The target is a SnoaL-like domain-containing protein from Rickettsia.

Target sequence: MNDKNLNTAVSYYTSMRAKKFKEMAACLHPNIHFIGPLSVMDGKESVVEAAKNFAMFFKNLTISEKFSSNDKVMLALEFDCPEPIGIFRGASLLSFNDGIISRIELFYDARPFVCLVKYVRR

Starting minibinder sequence: HSEEQQKKIDKIAEKIDKLLEEMLRNPDPRFLFTVLRIIVKLAEVLKRADDNDVSLEELDEAIEMVDEVIDAVRNKDYEKANKLVEDYLNQ

This is the structural model for those sequences.
Amino acid sequence: MNDKNLNTAVSYYTSMRAKKFKEMAACLHPNIHFIGPLSVMDGKESVVEAAKNFAMFFKNLTISEKFSSNDKVMLALEFDCPEPIGIFRGASLLSFNDGIISRIELFYDARPFVCLVKYVRR
Amino acid sequence: HSEEQQKKIDKIAEKIDKLLEEMLRNPDPRFLFTVLRIIVKLAEVLKRADDNDVSLEELDEAIEMVDEVIDAVRNKDYEKANKLVEDYLNQ
Repeated sequence: MNDKNLNTAVSYYTSMRAKKFKEMAACLHPNIHFIGPLSVMDGKESVVEAAKNFAMFFKNLTISEKFSSNDKVMLALEFDCPEPIGIFRGASLLSFNDGIISRIELFYDARPFVCLVKYVRR
Repeated sequence: HSEEQQKKIDKIAEKIDKLLEEMLRNPDPRFLFTVLRIIVKLAEVLKRADDNDVSLEELDEAIEMVDEVIDAVRNKDYEKANKLVEDYLNQ
């Protein structure tokens, strides 16, 4: 178990929540690979830009559970987003290279975001 | 309320649909949540319009901003798209 990796994973998301984007970016490897339900990204510049936009979208984020094994961390997350999205949950699987986040795989139900325009027209 | 106001409301709704379509056609993670932020804001504008709390000028400003964002997305100019949205949201 590597508590340094867990601390780094938590710091990435807590710095994102606090909008401390320099600290957030410092957690990421230059060649980071990101996989999410709606996107795949390579490189720190792209991942940081996407994470900033995500941070500006949600109102709050809570880390509800933390798991660490070998060189991986899994976080259970809750996001408080504007209505009609509201509260929704996801998970983040983080991998590390020398204590720096080198891969993020984010899991969440993306359907509410795709349906948002239909809700607005109601 | 007025026929002119309703036309602009309908146009904003149509442009929200088009922006979402452009997002799905050209998925880019740097841009995804920017599109969602502006869609949420436009939903708020439309709700205020139902309450007669929006001027024709504000509706025109929203239409112009969305058109510029759509064009930026089509040109893959994500920095411009983000800037347009930030400027609109911060006024």

All structures and binding outcomes described here come from a predictive model, and none has been measured.

The first mutant combines Phe31→Tyr, in a binder loop, with Leu36→Phe, in helix 2. It is more likely to bind, by the model, than the starting design and becomes the baseline. The starting design has no reliable placement on the target. In the mutant, Phe36 packs against target Phe57 and Phe113, while Tyr31 only grazes target Asn53. An aromatic ring plausibly suits this aromatic patch, although the two replacements are not tested apart.

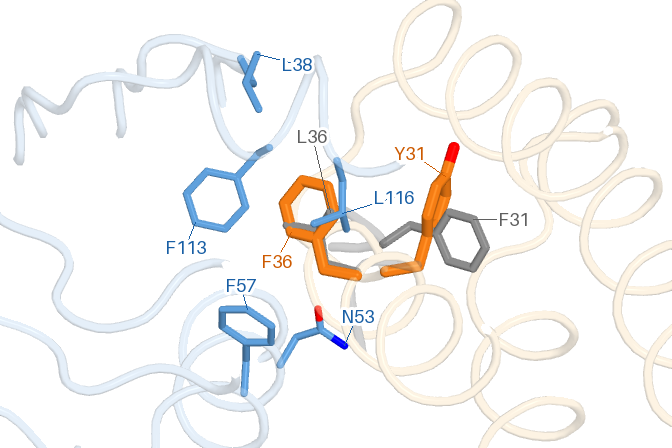
Leu36→Phe and Phe31→Tyr near target Leu38, Asn53, Phe57, Phe113 and Leu116, with old side chains in gray, new ones in orange and target residues in blue. In every panel, a dashed line is a polar contact in that particular model; only those that persist from model to model count as bonds in the text.

With Asp17→Glu in helix 1, predicted affinity rises, and the replacement is kept. Both acids pack on target Val117 and form a salt bridge with target Arg121, so the extra methylene may simply make those contacts easier to reach. Elsewhere, binder Phe36 gains target Leu38 and binder Arg30 gains target Ala50, while binder Ala43 leaves target Val120.

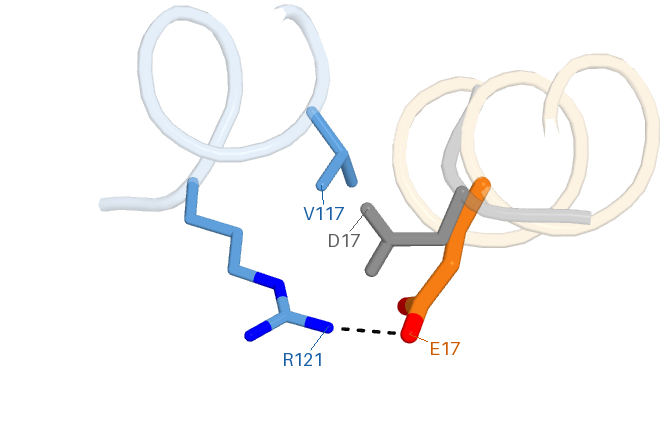
Asp17→Glu with target Val117 and Arg121.

Ala13→Trp in helix 1, together with Asp51→Lys in helix 2, comes out far ahead in the prediction and sets a new baseline. Ala13 scarcely reaches target Val120, whereas the broad indole of Trp13 lies against target Val117, Val120 and Arg121. Binder Ile16 shifts from Val120 to Val117, which binder Ile39 also meets. Neither residue at position 51 holds a steady target contact. Added nonpolar burial is a likely explanation, but the charge reversal may also contribute.

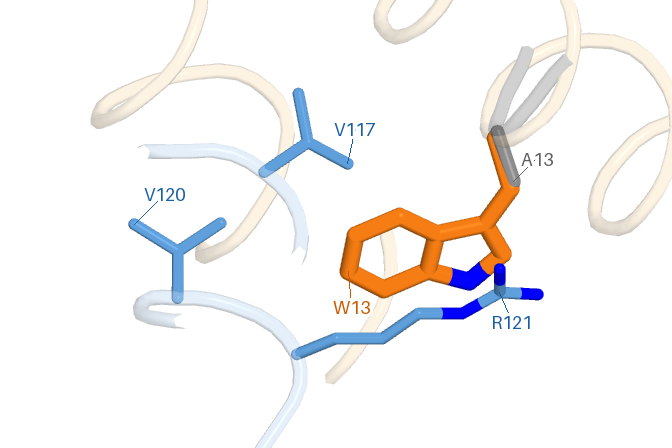
Ala13→Trp with target Val117, Val120 and Arg121.

The helix 2 pair Phe36→Leu and Val40→Lys is computed to be strongly unfavorable and is dropped. Leu36 retains target Phe57, Phe113 and Leu116 but loses Leu38. Val40 packs on target Leu116, whereas Lys40 only brushes target Pro82. Binder Trp13, Ile16 and Glu17 all lose target Val117. A smaller side chain and a new charge beside this hydrophobic surface may together disturb the seating of both helices.

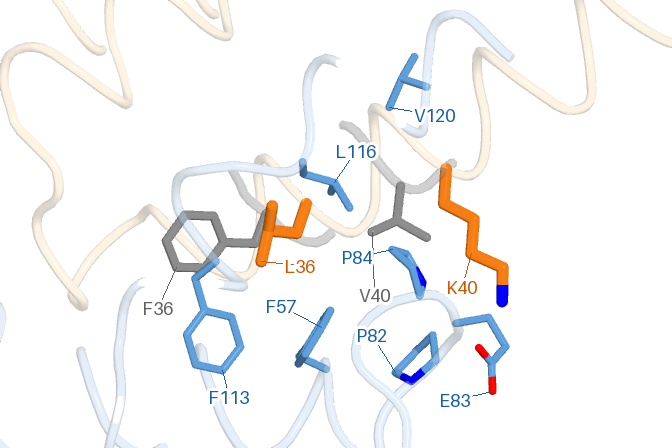
Phe36→Leu and Val40→Lys with target residues including Phe57, Pro82, Phe113 and Leu116.

Asn82→Gln, in helix 4, leaves the binder much less likely to bind, by the model, so Asn82 stays. Its hydrogen bond to target Asn53 gives way to glancing contacts between Gln82 and target Glu49 and Asn53. A backbone hydrogen bond between binder Phe33 and target Asn53 also disappears, as does the packing of binder Arg30 on target Met41 and Ala50. Since the amide group is conserved, its longer reach probably misfits this polar site.

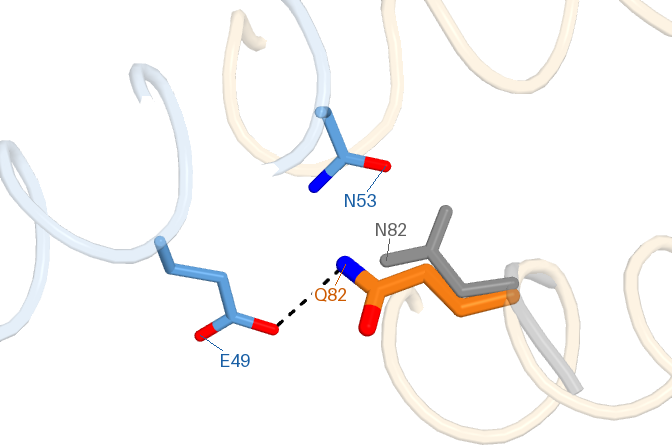
Asn82→Gln with target Glu49 and Asn53.

Predicted affinity falls sharply for the mutant carrying Leu20→Ile in helix 1 and Tyr31→Leu in the loop, and the baseline stands. Leu20 normally rests on target Leu116 and Val117, and Tyr31 lightly touches target Asn53. The mutant has no dependable docked position. Isoleucine branches closer to the backbone than leucine and may fit poorly here, but this pair cannot separate that effect from the loop change.

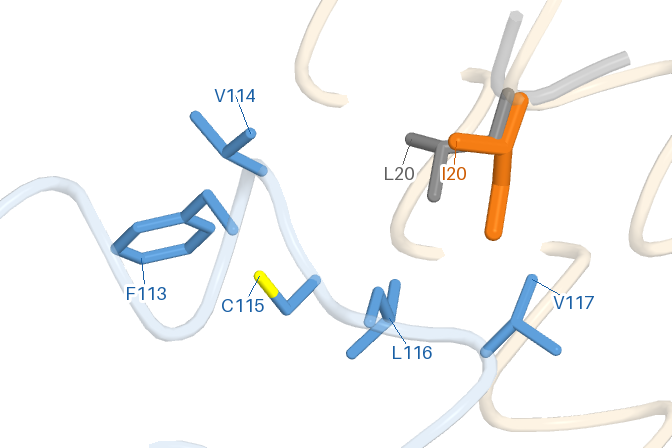
Leu20→Ile with target Phe113, Val114, Cys115, Leu116 and Val117.

Ile16→Met, in helix 1, is computed to be roughly neutral and is not adopted. Either side chain packs on target Val117, although binder Val40 loses target Leu116 in the mutant. The position appears to accept a flexible nonpolar chain about as well as a branched one.

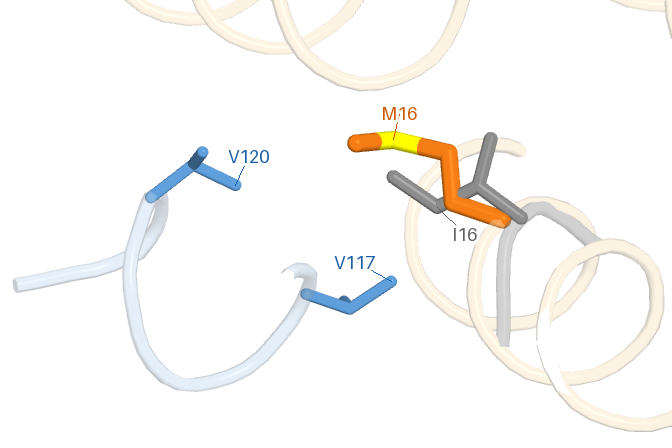
Ile16→Met with target Val117 and Val120.

The loop replacements Pro29→Leu and Arg30→Met come out far behind in the prediction and are discarded. In the baseline, Pro29 packs on target Ser39, Met41 and Ala50. Arg30 lies along target Met41, Ser46, Glu49 and Ala50 and makes a backbone hydrogen bond with target Asn53. The model cannot place the mutant with confidence. Losing proline's rigidity, or a positive charge near Glu49, could account for this.

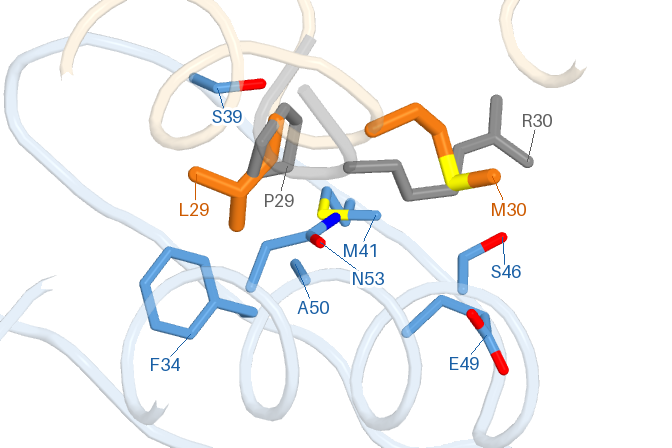
Pro29→Leu and Arg30→Met with target residues including Ser39, Met41, Ser46, Glu49, Ala50 and Asn53.

For Glu17→Ser with Leu20→Ala, both in helix 1, predicted affinity falls steeply, and neither is retained. Glu17 packs on target Val117 and Leu20 on target Leu116 and Val117, but their shorter substitutes hardly reach Val117. Binder Trp13 also loses that valine, and binder Lys47 loses its hydrogen bond to the backbone of target Val120. The helix probably needs more side-chain volume to cover this surface.

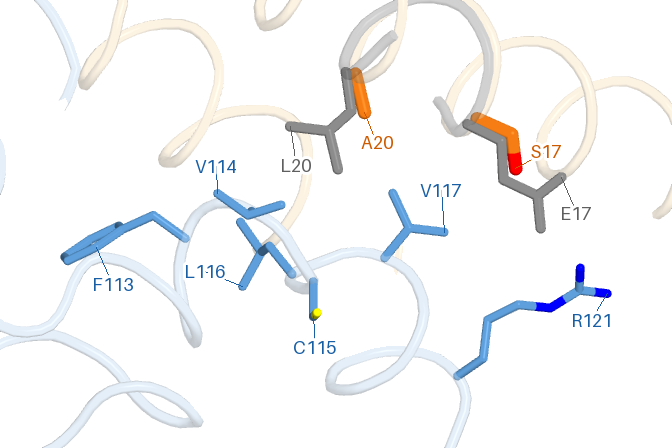
Glu17→Ser and Leu20→Ala with target residues including Leu116, Val117 and Arg121.

Pro27→Gly in the loop, combined with Ala43→Gly in helix 2, is computed to be strongly favorable, and this mutant becomes the baseline. Both positions lose contact: Gly27 gives up proline's light touch on target Leu38 and Ser39, and Gly43 only skims target Val120, on which alanine packs. The gains lie elsewhere. Binder Asp10 forms a salt bridge with target Arg121, and binder Tyr31 packs on and hydrogen bonds to target Glu49, although binder Pro29 and Arg30 lose some packing. Extra flexibility or room may let the binder settle differently, with the share of each glycine unresolved.

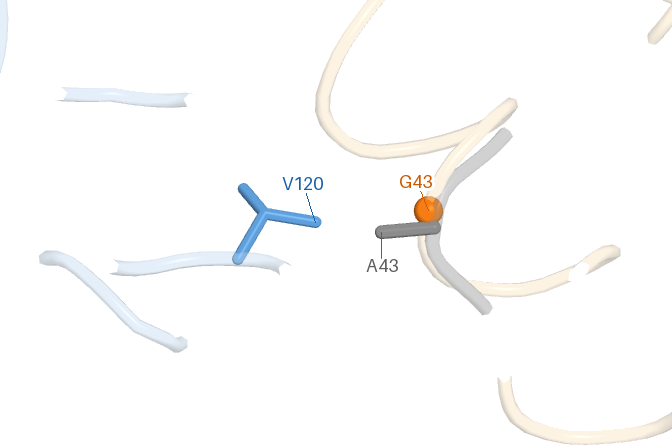
Ala43→Gly with target Val120.

A mutant with Phe33→Tyr and Phe36→Met, both in helix 2, is far less likely to bind, by the model, and is set aside. Phe33 packs on target Phe54, Phe57 and Phe113, whereas Tyr33 trades Phe113 for the polar Asn53. Met36 keeps target Phe57, Phe113 and Leu116 but misses Leu38. Binder Glu17 replaces Asp10 as the salt-bridge partner of target Arg121, and binder Tyr31 leaves target Glu49. An added hydroxyl and a missing ring may each suit the aromatic cluster poorly.

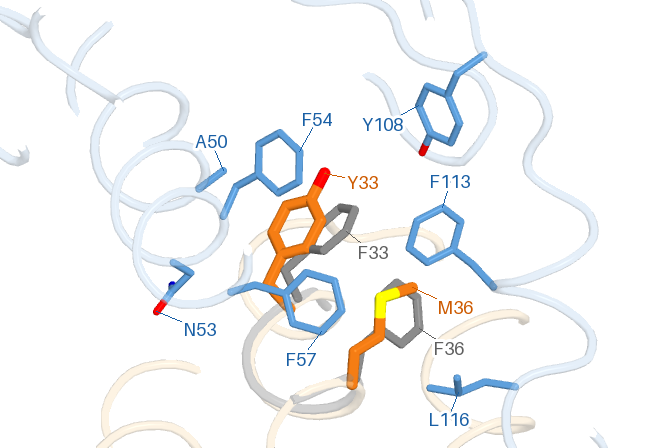
Phe33→Tyr and Phe36→Met with target residues including Asn53, Phe54, Phe57, Phe113 and Leu116.

Tyr31→Leu in the loop, now paired with Lys47→Glu in helix 2, comes out about level in the prediction, leaving the baseline unchanged. Tyr31 engages target Glu49 and Asn53, while Lys47 packs on target Arg121 and hydrogen bonds to the backbone of target Val120 and Arg122. Neither substitute keeps a steady contact, and the salt bridge from binder Asp10 is lost too. New hydrogen bonds from binder Tyr78 to target Glu49 and Asn53 may compensate. The tolerance of Leu31 here points toward Ile20 as the earlier liability, though the baselines differ.

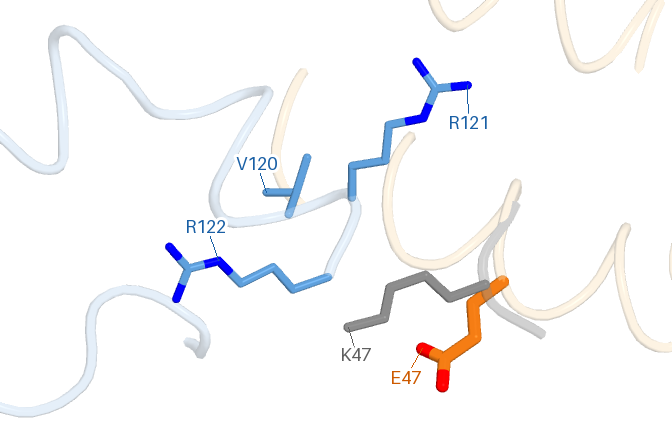
Lys47→Glu with target Val120, Arg121 and Arg122.

Leu20→Lys in helix 1, with Ile38→Leu in helix 2, is computed to be highly unfavorable and is not carried forward. No reliable complex is predicted. Binder Ile38 has no steady target contact to lose, whereas Leu20 covers target Leu116 and Val117. A charge against those nonpolar residues is the more plausible cause, although an effect of Leu38 on the binder's own fold is not excluded.

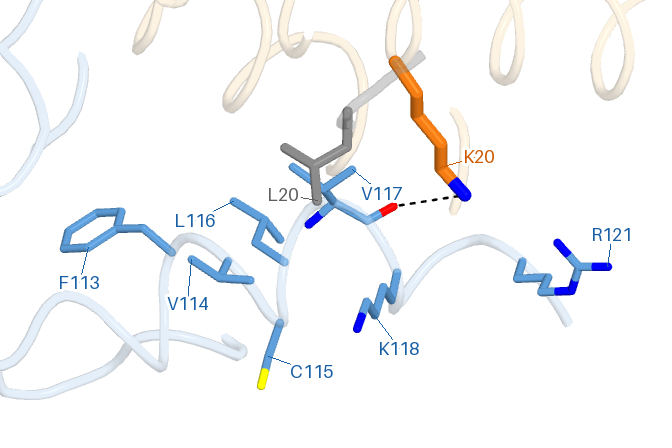
Leu20→Lys with target residues including Leu116, Val117, Lys118 and Arg121.

When Ile16→Met is applied to the glycine-containing baseline, predicted affinity is essentially unchanged, and Ile16 remains. Methionine again preserves the packing on target Val117. Binder Arg37 gains a hydrogen bond to the backbone of target Met56, while binder Asp10 loses its salt bridge to target Arg121. These and other shifts in packing appear to balance out.

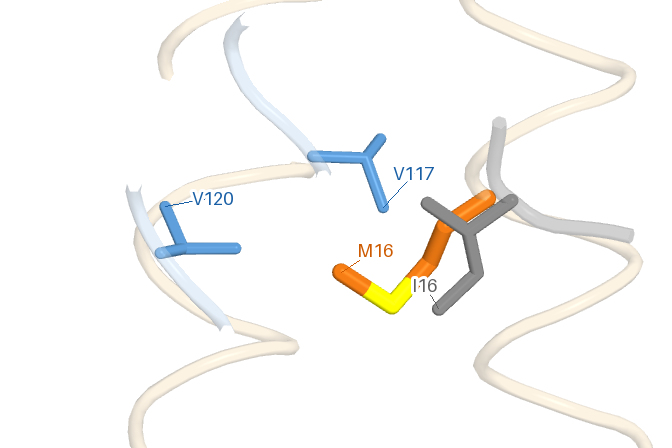
Ile16→Met in the glycine-containing baseline, with target Val117 and Val120.

The helix 2 combination Phe33→Leu and Phe36→Tyr comes out far behind in the prediction, so both phenylalanines stay. Between them they cover target Leu38, Phe54, Phe57, Phe113 and Leu116, and the mutant has no well-defined position on the target. Leucine may underfill the site at 33, and the tyrosine hydroxyl may be costly to bury at 36.

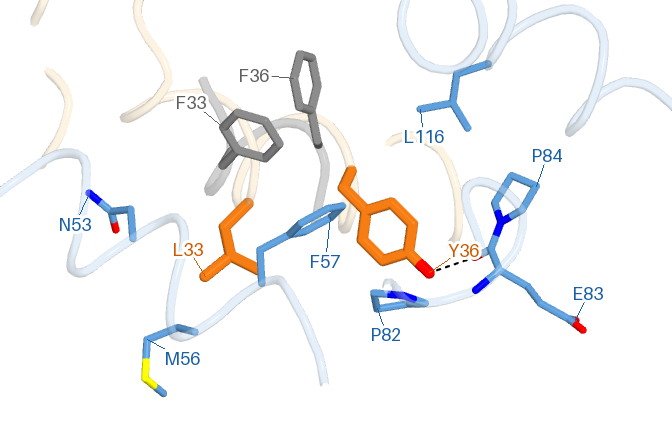
Phe33→Leu and Phe36→Tyr with target residues including Asn53, Met56, Phe57 and Leu116.

With Trp13→Phe and Leu20→Val in helix 1, predicted affinity falls substantially, and the baseline is retained. Phe13 keeps target Arg121 but loses the contacts tryptophan makes with target Val117 and Val120. Val20 keeps target Val117 but loses Leu116, and binder Leu24 leaves target Val114. Both substitutes are still hydrophobic, which suggests that size and shape matter as well as nonpolar character.

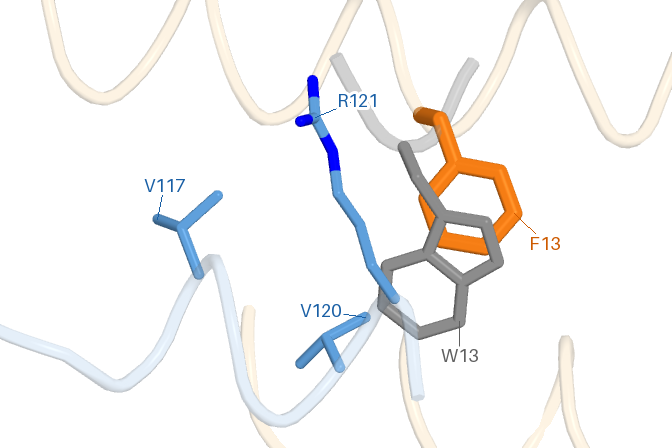
Trp13→Phe with target Val117, Val120 and Arg121.

The best design overall carries Ala13→Trp, Asp17→Glu, Pro27→Gly, Phe31→Tyr, Leu36→Phe, Ala43→Gly and Asp51→Lys. It comes out far ahead of the starting design in the prediction, with a confidently modelled interface.

Final sequence: HSEEQQKKIDKIWEKIEKLLEEMLRNGDPRYLFTVFRIIVKLGEVLKRADKNDVSLEELDEAIEMVDEVIDAVRNKDYEKANKLVEDYLNQ

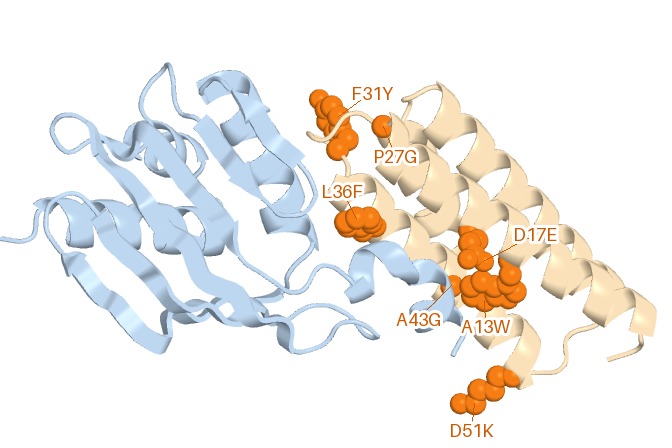
The final complex, with the target in pale blue, the binder in pale orange and side chains that differ from the start as orange spheres.

The predictions favor a binder that covers two adjoining hydrophobic surfaces on this target. Target Leu116, Val117 and Val120 are served by binder helix 1, with a large aromatic Trp13, leucine at 20, isoleucine or methionine at 16, and glutamate in preference to aspartate at 17. The target's cluster of Phe54, Phe57 and Phe113 is best matched by phenylalanine at binder positions 33 and 36.

Around this core, the model favors keeping binder Pro29 and Arg30 in the loop, the short amide of Asn82 near target Asn53, and the glycine pair at 27 and 43. The polar contacts of binder Asp10, Tyr31 and Lys47 appear more exchangeable, since they can be lost with little predicted cost when others form.

The changes to avoid are smaller side chains at binder positions 13 and 20, beta branching at 20, lysine at 20 or 40, hydroxyl-bearing or nonaromatic substitutes at 33 and 36, and a longer amide at 82. Apart from Asn82→Gln, these occur only in paired replacements, so their individual predicted costs remain uncertain.